Target, a YlbF family regulator from Latilactobacillus fuchuensis: MTEEKMLALEPAIVAELDRLTTLIQANQTVQRFQAIEQTVKQHPEIAQLQTDIEAAQKEAVQAVHYNKPNAARVDNQVADQLNQQLADNPLVQEYRAALYEANATLEYMTTYLQSQIDGLDE

Starting design, a 92-residue minibinder: MSDDAANIAFRFNMIIKLAEALELLKELARRNPEAYRKLRRFIRELVRLYREYIEVQREIESADPDTRERLERKRERIREKLEEFEERIEEQ

The predicted pose of the binder on its target:
Amino acid sequence: MTEEKMLALEPAIVAELDRLTTLIQANQTVQRFQAIEQTVKQHPEIAQLQTDIEAAQKEAVQAVHYNKPNAARVDNQVADQLNQQLADNPLVQEYRAALYEANATLEYMTTYLQSQIDGLDE
Amino acid sequence: MSDDAANIAFRFNMIIKLAEALELLKELARRNPEAYRKLRRFIRELVRLYREYIEVQREIESADPDTRERLERKRERIREKLEEFEERIEEQ
């Protein structure tokens, strides 16, 4: 076995192929999330639920600020009920799964890049 | 929900830029040791800030409403620093 043949199977070449594969997979995961996000943004019932949740949360914060604990409790209960309706929606479930996968992929890539930088010790 | 897409896009763009910087760093190791050392320190600080951004984002996801606003301001300050570092890289 010659040195040239061993160099053709170098760990550096294997590592570069692995890096490229990881980047391609991450791009696909981000693109999938972006496509699902576009679908969700165009869904009027989901958009209305998000608006109503935001409004209830803002009113709860205002109620706390003005020392109105009963109003704050009611506003938080409304927000919780609306959040449950959102969570039960199958398209929202797909969105959250895609978001989770995108976050996990980006975290993996961040850790991978950090390890590559650390491996370049002086 | 609308912030999620912007956050994912920002993080992916940062990862692409980090990967490109790492390739440049590998090329410099033989040809220009001084530039290599300077760029390596710069990249390490950028990764540190990026990890801090991710940590704050994770805290926002589990924060109560009172805490969330403070964390969102912290996230935006880190984002501004990251964008400043990004601009300096592009000028190189």
């Amino acid at each position: 076995m010659t040195e040239e043949k061993m160099l053709a199977l170098e760990p550096a070449i294997v590592a570069e192929l692995d890096r490229l594969t990881t980047l391609i997979q991450a791009n696909q995961t981000v693109q999938r999330f972006q496509a699902i996000e576009q679908t969700v943004k165009q869904h009027p019932e989901i958009a209305q639920l998000q608006t109503d949740i935001e409004a209830a949360q803002k009113e709860a914060v205002q109620a706390v600020h003005y020392n109105k604990p009963n109003a704050a409790r009611v506003d938080n209960q409304v927000a919780d009920q609306l959040n449950q309706q959102l969570a039960d929606n199958p398209l929202v479930q797909e969105y959250r799964a895609a978001l989770y996968e995108a976050n996990a992929t980006l975290e993996y890539m961040t850790t991978y890049l950090q390890s590559q930088i650390d491996g370049l010790d002086e | 929900m609308s912030d999620d897409a912007a956050n994912i896009a920002f993080r992916f763009n940062m990862i692409i830029k980090l990967a490109e910087a790492l390739e440049l760093l590998k090329e410099l190791a033989r040809r220009n040791p001084e530039a290599y050392r300077k760029l390596r320190r710069f990249i390490r600080e950028l990764v540190r800030l990026y990890r801090e951004y991710i940590e704050v984002q994770r805290e926002i996801e589990s924060a109560d409403p009172d805490t969330r606003e403070r964390l969102e301001r912290k996230r935006e300050r880190i984002r501004e620093k990251l964008e400043e570092f990004e601009e300096r890289i592009e000028e190189q």

The site is largely helical. The binder's first helix runs along a hydrophobic strip from target Phe33, Tyr95 and Leu99, past Leu106 and Met109, to Ile117 and Leu120. Its second helix meets target Glu107, Thr110, Gln114, Ile117 and Asp121.

All structures and binding changes here come from computation, not experiment. Each mutant is compared with the parent sequence, the best design so far. Mutated residues belong to the binder, and their contact partners to the target.

## Mutant 1

Problem: Binder Glu23 forms a salt bridge with target Arg19 but sits near the like-charged Glu16. What does Glu23Lys do?

Solution: Predicted binding is about the same, and the parent sequence stays. Lys23 has no steady partner, so losing both an attraction and a repulsion may balance out.

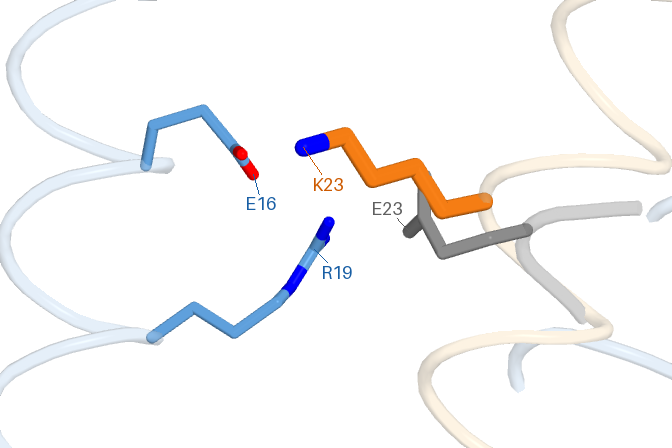
Glu23Lys, with the old side chain gray, the new one orange, and target Glu16 and Arg19 blue. Here and below, any dashes link polar atoms that lie close in one sampled model; the text counts only contacts that most of the models share.

## Mutant 2

Problem: Binder Ile8 nestles among target Val30, Phe33, Leu99, Ala102 and Leu106, and Leu22 against Gln116, Ile117 and Leu120. Tyr36 hydrogen-bonds to Leu120's backbone, while Arg51 grazes Gln114. What follows from Ile8Val, Leu22Gly, Tyr36Phe and Arg51Val?

Solution: Predicted affinity falls sharply, and no reliable binding arrangement emerges. Lost hydrophobic packing is plausible, but no single mutation can be blamed.

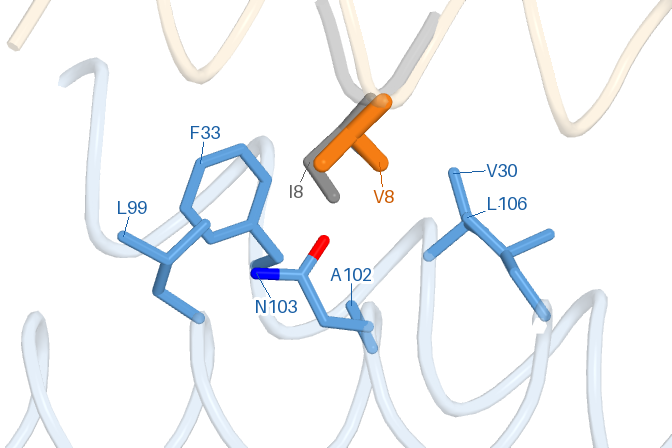
Ile8Val with target Val30, Phe33, Leu99 and Leu106.

## Mutant 3

Problem: Ile15, midway along the binder's first helix, rests on target Leu106 and Met109. How does Ile15Phe fare?

Solution: It is predicted to bind worse. The ring touches Leu23, Met109 and Leu113 but leaves Leu106, while binder Glu23 and Val47 lose contacts. Its bulk probably shifts the fit.

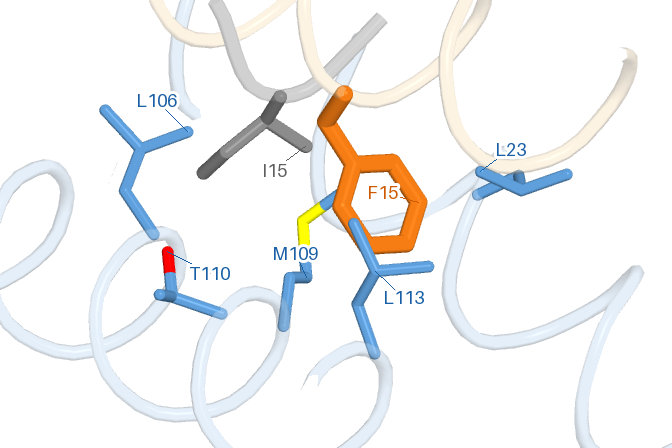
Ile15Phe with target Leu23, Leu106, Met109 and Leu113.

## Mutant 4

Problem: Further along that helix, Leu22 lies against target Gln116, Ile117 and Leu120. What comes of Leu22Trp?

Solution: Predicted binding is weaker. Tryptophan keeps the same partners, so the contacts alone do not explain the loss.

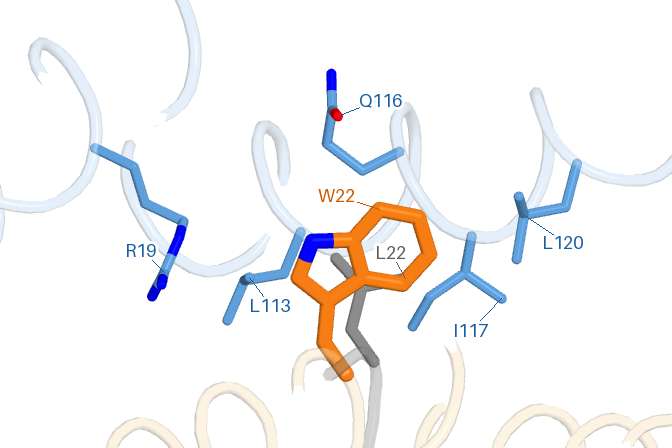
Leu22Trp with target Gln116, Ile117 and Leu120.

## Mutant 5

Problem: Binder Met1 touches target Val40, Gln50 and Tyr95, Leu22 covers the Ile117 patch, Arg51 grazes Gln114, and Arg58 pairs with Glu107. What about Met1Arg, Leu22Val, Arg51Asn and Arg58Gln together?

Solution: The mutant is inferior by the score. Arg1 keeps only its backbone hydrogen bond to Tyr95, Val22 touches only Ile117, and Gln58 loses the salt bridge. These losses probably outweigh gains such as Asn51's hydrogen bond to Gln114.

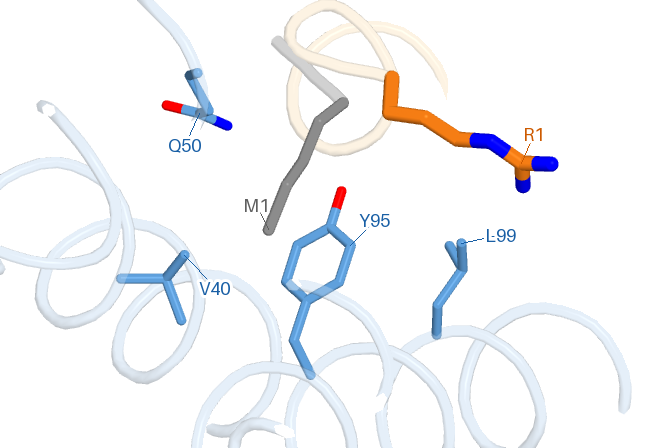
Met1Arg with target Val40, Gln50 and Tyr95.

## Mutant 6

Problem: Binder Arg11 hydrogen-bonds to target Asn103, which Glu61 brushes. Leu22 covers the Ile117 patch, and Arg40 pairs with Asp121. How do Arg11Leu, Leu22Gly, Arg40Gln and Glu61Ala affect binding?

Solution: They are predicted to diminish binding greatly, leaving the binder's placement uncertain. Glycine removes packing and tends to destabilize helices, which may compound the polar losses.

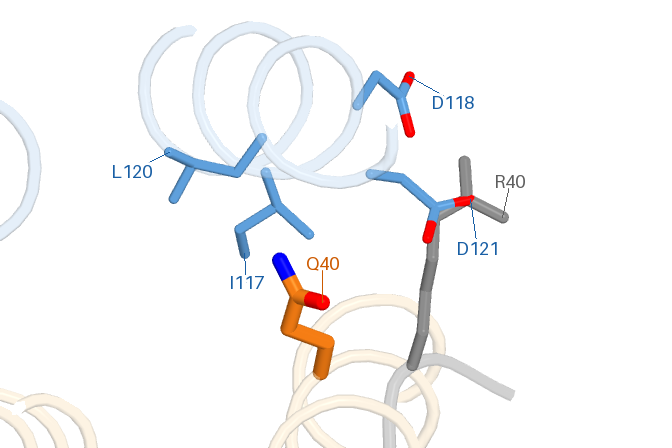
Arg40Gln with target Leu120 and Asp121.

## Mutant 7

Problem: Arg51, on the binder's second helix, only skims target Thr110, Thr111 and Gln114. Does Arg51Asp matter?

Solution: Predicted affinity falls. Asp51 gains a hydrogen bond to Gln114, but binder Asp4 loses packing against Tyr95. A negative charge near target Glu107 may be unfavorable.

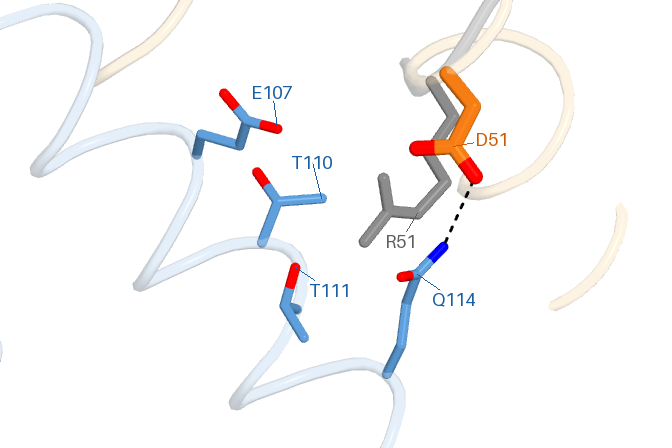
Arg51Asp with target Glu107, Thr110, Thr111 and Gln114.

## Mutant 8

Problem: Binder Asp4 touches target Phe33, Tyr95 and Leu99, hydrogen-bonding to the tyrosine. Arg40 pairs with Asp121, Ile16 grazes Leu23, and Arg68 grazes Gln57. What do Asp4Pro, Ile16Val, Arg40Gln and Arg68Ala bring?

Solution: The mutant is predicted to bind worse. Pro4, Val16 and Gln40 make only glancing contact, Ala68 makes no steady contact, and binder Met1 loses much of its hold. Loosening at both ends of the site is a likely cause.

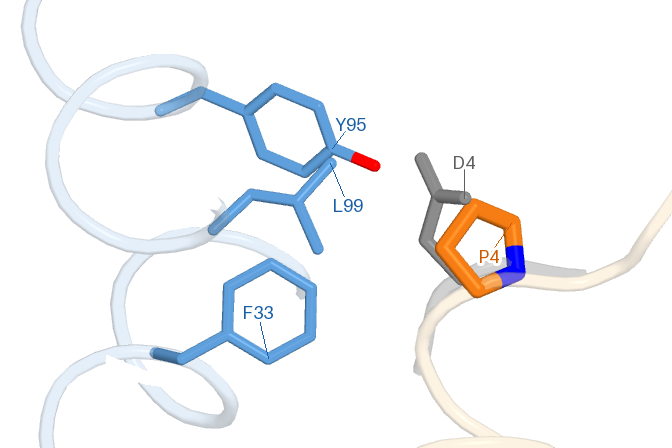
Asp4Pro with target Phe33, Tyr95 and Leu99.

## Mutant 9

Problem: Binder Arg11 hydrogen-bonds to target Asn103 and leans on Leu106. What happens with Arg11Ser?

Solution: Predicted binding is weaker, despite new packing by binder Ile54 and Arg58. Serine still touches Leu106 but seems too short to bond with Asn103.

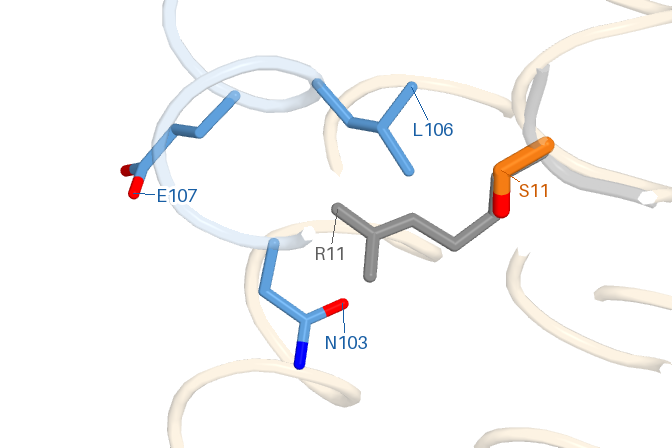
Arg11Ser with target Asn103, Leu106 and Glu107.

## Mutant 10

Problem: Ala5, early in the binder's first helix, touches target Glu37. What is the effect of Ala5Asn?

Solution: Predicted affinity is essentially unchanged, and the mutation is not kept. Asn5 retains Glu37 and adds a hydrogen bond to Gln34, which perhaps only replaces bonds to water.

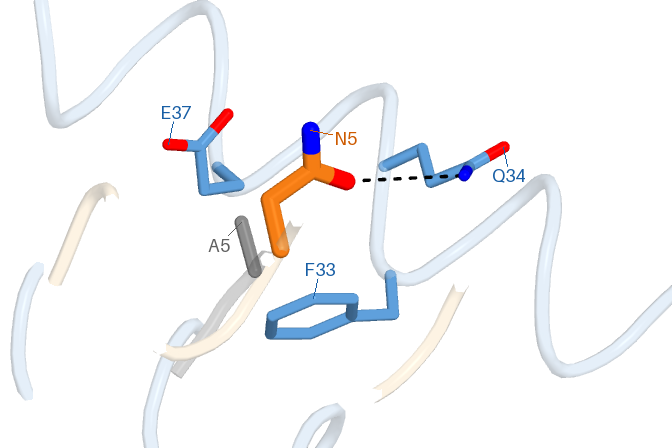
Ala5Asn with target Phe33, Gln34 and Glu37.

## Mutant 11

Problem: Binder Asp4 bonds to target Tyr95, Ala5 touches Glu37, Leu22 covers the Ile117 patch, and Lys26 pairs with Glu16. Where do Asp4Met, Ala5Met, Leu22His and Lys26Tyr lead?

Solution: Predicted binding is far weaker, with no dependable model of the complex. Disturbing both ends of the first helix may be responsible, though the individual effects cannot be separated.

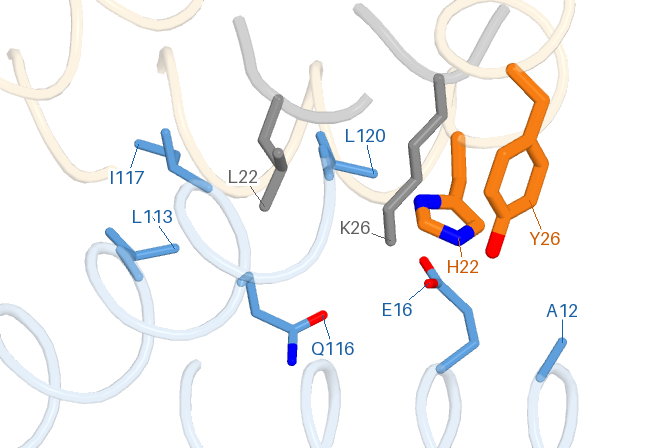
Leu22His and Lys26Tyr, overlaid on the parent's pose, with target Glu16, Ile117 and Leu120.

## Mutant 12

Problem: Val47, on the binder's second helix, rests against target Gln114. Does Val47Ile make a difference?

Solution: Predicted binding holds level, so valine stays. Isoleucine meets the same partner, apparently reaching little extra surface.

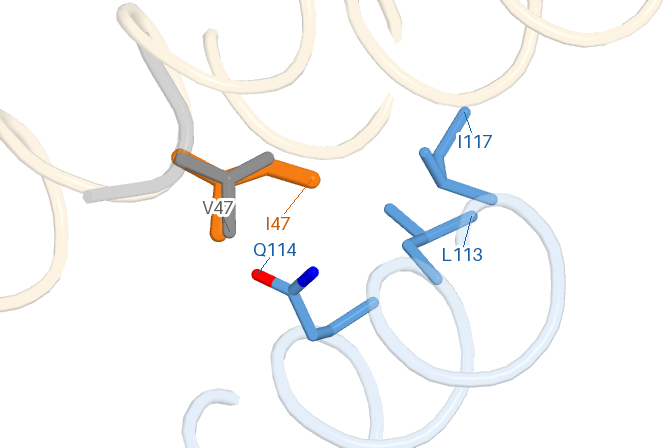
Val47Ile with target Leu113, Gln114 and Ile117.

## Mutant 13

Problem: Binder Ile15 sits against target Leu106 and Met109. How does this spot respond to Ile15Trp?

Solution: The mutant is predicted to bind far worse and cannot be placed with confidence. Together with the phenylalanine result, this suggests too little room for aromatic rings.

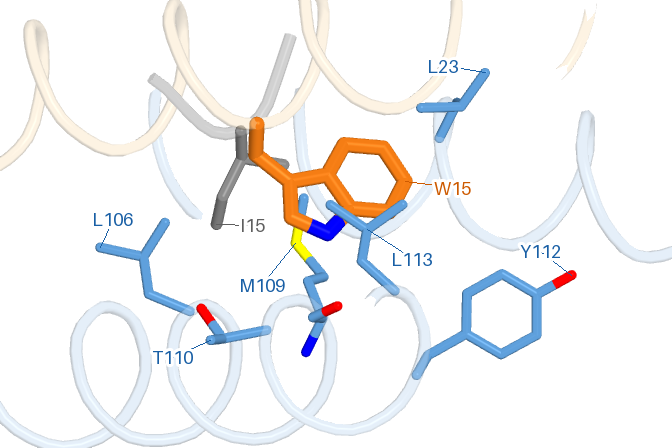
Ile15Trp with target Leu23, Leu106, Met109 and Leu113.

## Mutant 14

Problem: Binder Ala5 offers target Glu37 just a methyl group. What does Ala5Leu do?

Solution: It is predicted to diminish binding. Leu5 touches Phe33, Gln34 and Glu37, but binder Ile8 loses Val30 and Phe12 trades Asn27 for Thr105. The added bulk may displace the helix.

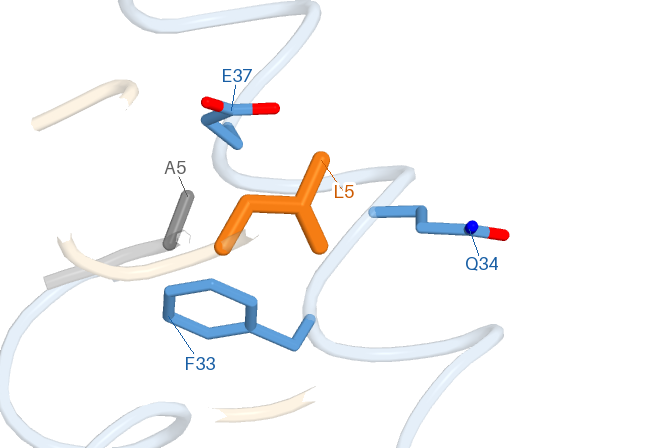
Ala5Leu with target Phe33, Gln34 and Glu37.

## Mutant 15

Problem: Ala29, late in the binder's first helix, has no lasting target contact. What comes of Ala29Lys?

Solution: Predicted affinity rises, and this mutant becomes the parent sequence. Lys29 hydrogen-bonds to the backbone of target Leu120, and binder Tyr36 gains a bond to Asp121. Lysine's reach probably extends the interface.

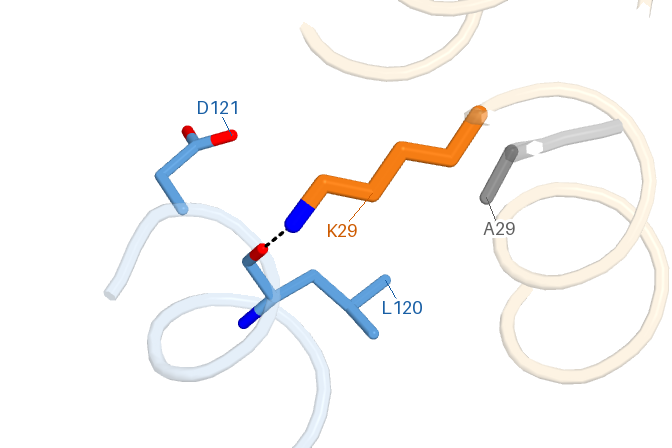
Ala29Lys with target Leu120 and Asp121.

## Mutant 16

Problem: Binder Ala5 touches target Glu37, while Phe12 covers Ala26, Asn27, Val30 and Leu106. Val47 meets Gln114, and Tyr50 meets Thr110. How do Ala5Gly, Phe12Leu, Val47Met and Tyr50Phe fare?

Solution: Together they are predicted to boost binding, and all four enter the parent sequence. Gly5 makes backbone hydrogen bonds with Gln34 and Glu37, and Met47 spans Thr110, Leu113, Gln114 and Ile117. Leu12 and Phe50 keep the old partners. Binder Lys29 swaps its Leu120 bond for a salt bridge with Asp121, and Glu23 loses its bridge to Arg19. Closer approach and wider packing may both help, but neither is tested alone.

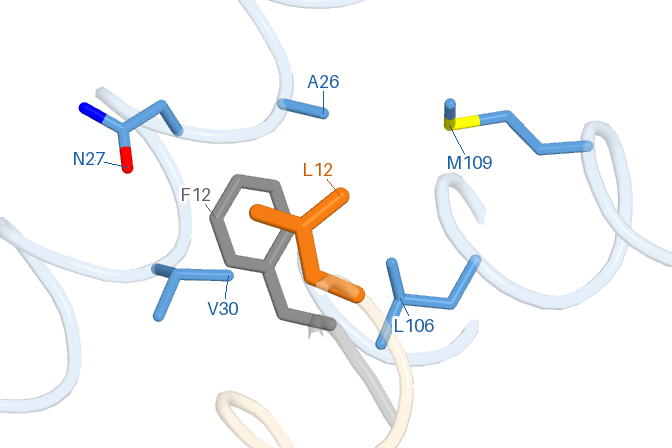
Phe12Leu with target Ala26, Asn27, Val30 and Leu106.

## Mutant 17

Problem: Binder Glu23 now only brushes target Arg19. What follows from Glu23Ala?

Solution: Predicted binding hardly moves, and the parent sequence stands. Ala23 has no steady contact, again suggesting that this position contributes little.

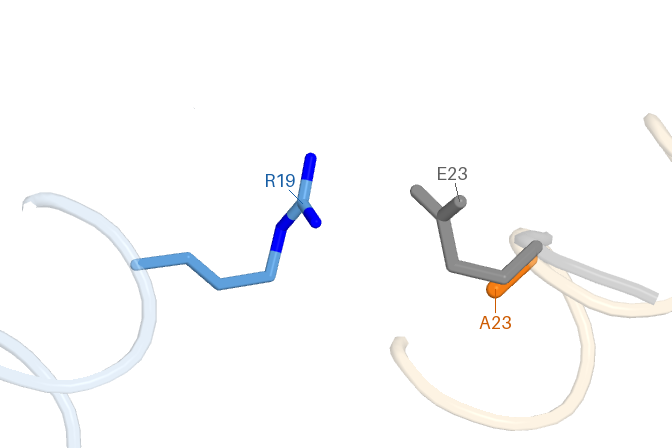
Glu23Ala with target Arg19.

## Mutant 18

Problem: Ile54, on the binder's second helix, grazes target Thr110. Does Ile54Val matter?

Solution: The two are about equal by the score, so isoleucine remains. Val54 grazes Glu107 instead, and both contacts seem too light to count.

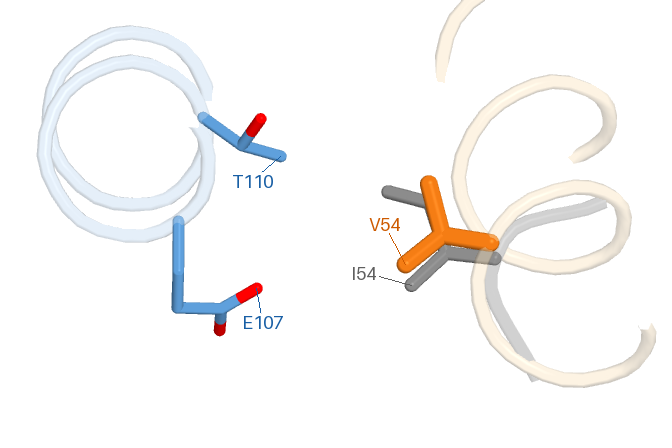
Ile54Val with target Glu107 and Thr110.

## Mutant 19

Problem: Binder Leu22 now rests on target Ile117 and Leu120. What happens with Leu22Gln?

Solution: Predicted affinity falls. Gln22 leaves both for Gln116, while binder Asp4 loses its bond with Glu37 and Pro65 its contact with Lys58. A polar amide probably suits this hydrophobic patch poorly.

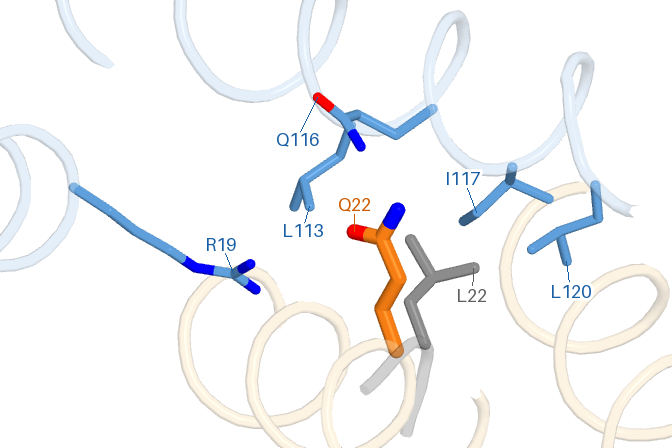
Leu22Gln with target Gln116, Ile117 and Leu120.

## What the target wants

The best design is mutant 16, carrying Ala5Gly, Phe12Leu, Ala29Lys, Val47Met and Tyr50Phe. It is predicted to bind far better than the start, with a confidently modelled interface.

Final sequence: MSDDGANIAFRLNMIIKLAEALELLKELKRRNPEAYRKLRRFIRELMRLFREYIEVQREIESADPDTRERLERKRERIREKLEEFEERIEEQ

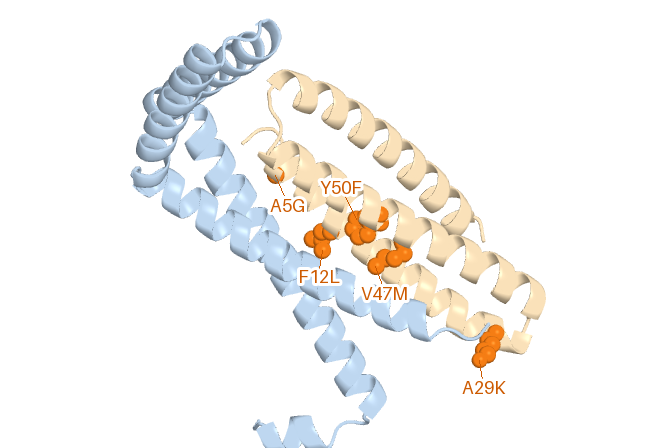
The final complex, with the target pale blue, the binder pale orange and changed side chains as orange spheres.

The predictions favor aliphatic side chains along the binder's first helix, with Ile8, Leu12, Ile15 and Leu22 covering the target's hydrophobic strip. Around them, they favor polar links from binder Asp4 to target Tyr95, Arg11 to Asn103, Arg58 to Glu107, and Lys29 and Arg40 to Asp121. Of these links, only Arg11 and Lys29 are tested singly. Tiny Gly5 and long, flexible Met47 are favored as a group with Leu12 and Phe50.

The predictions disfavor aromatic rings at binder position 15, tryptophan or glutamine at 22, leucine at 5, serine at 11 and aspartate at 51. Every mutant that replaces Leu22 is predicted to bind worse. Overall, they favor reaching new target surface while preserving the fit of the hydrophobic core.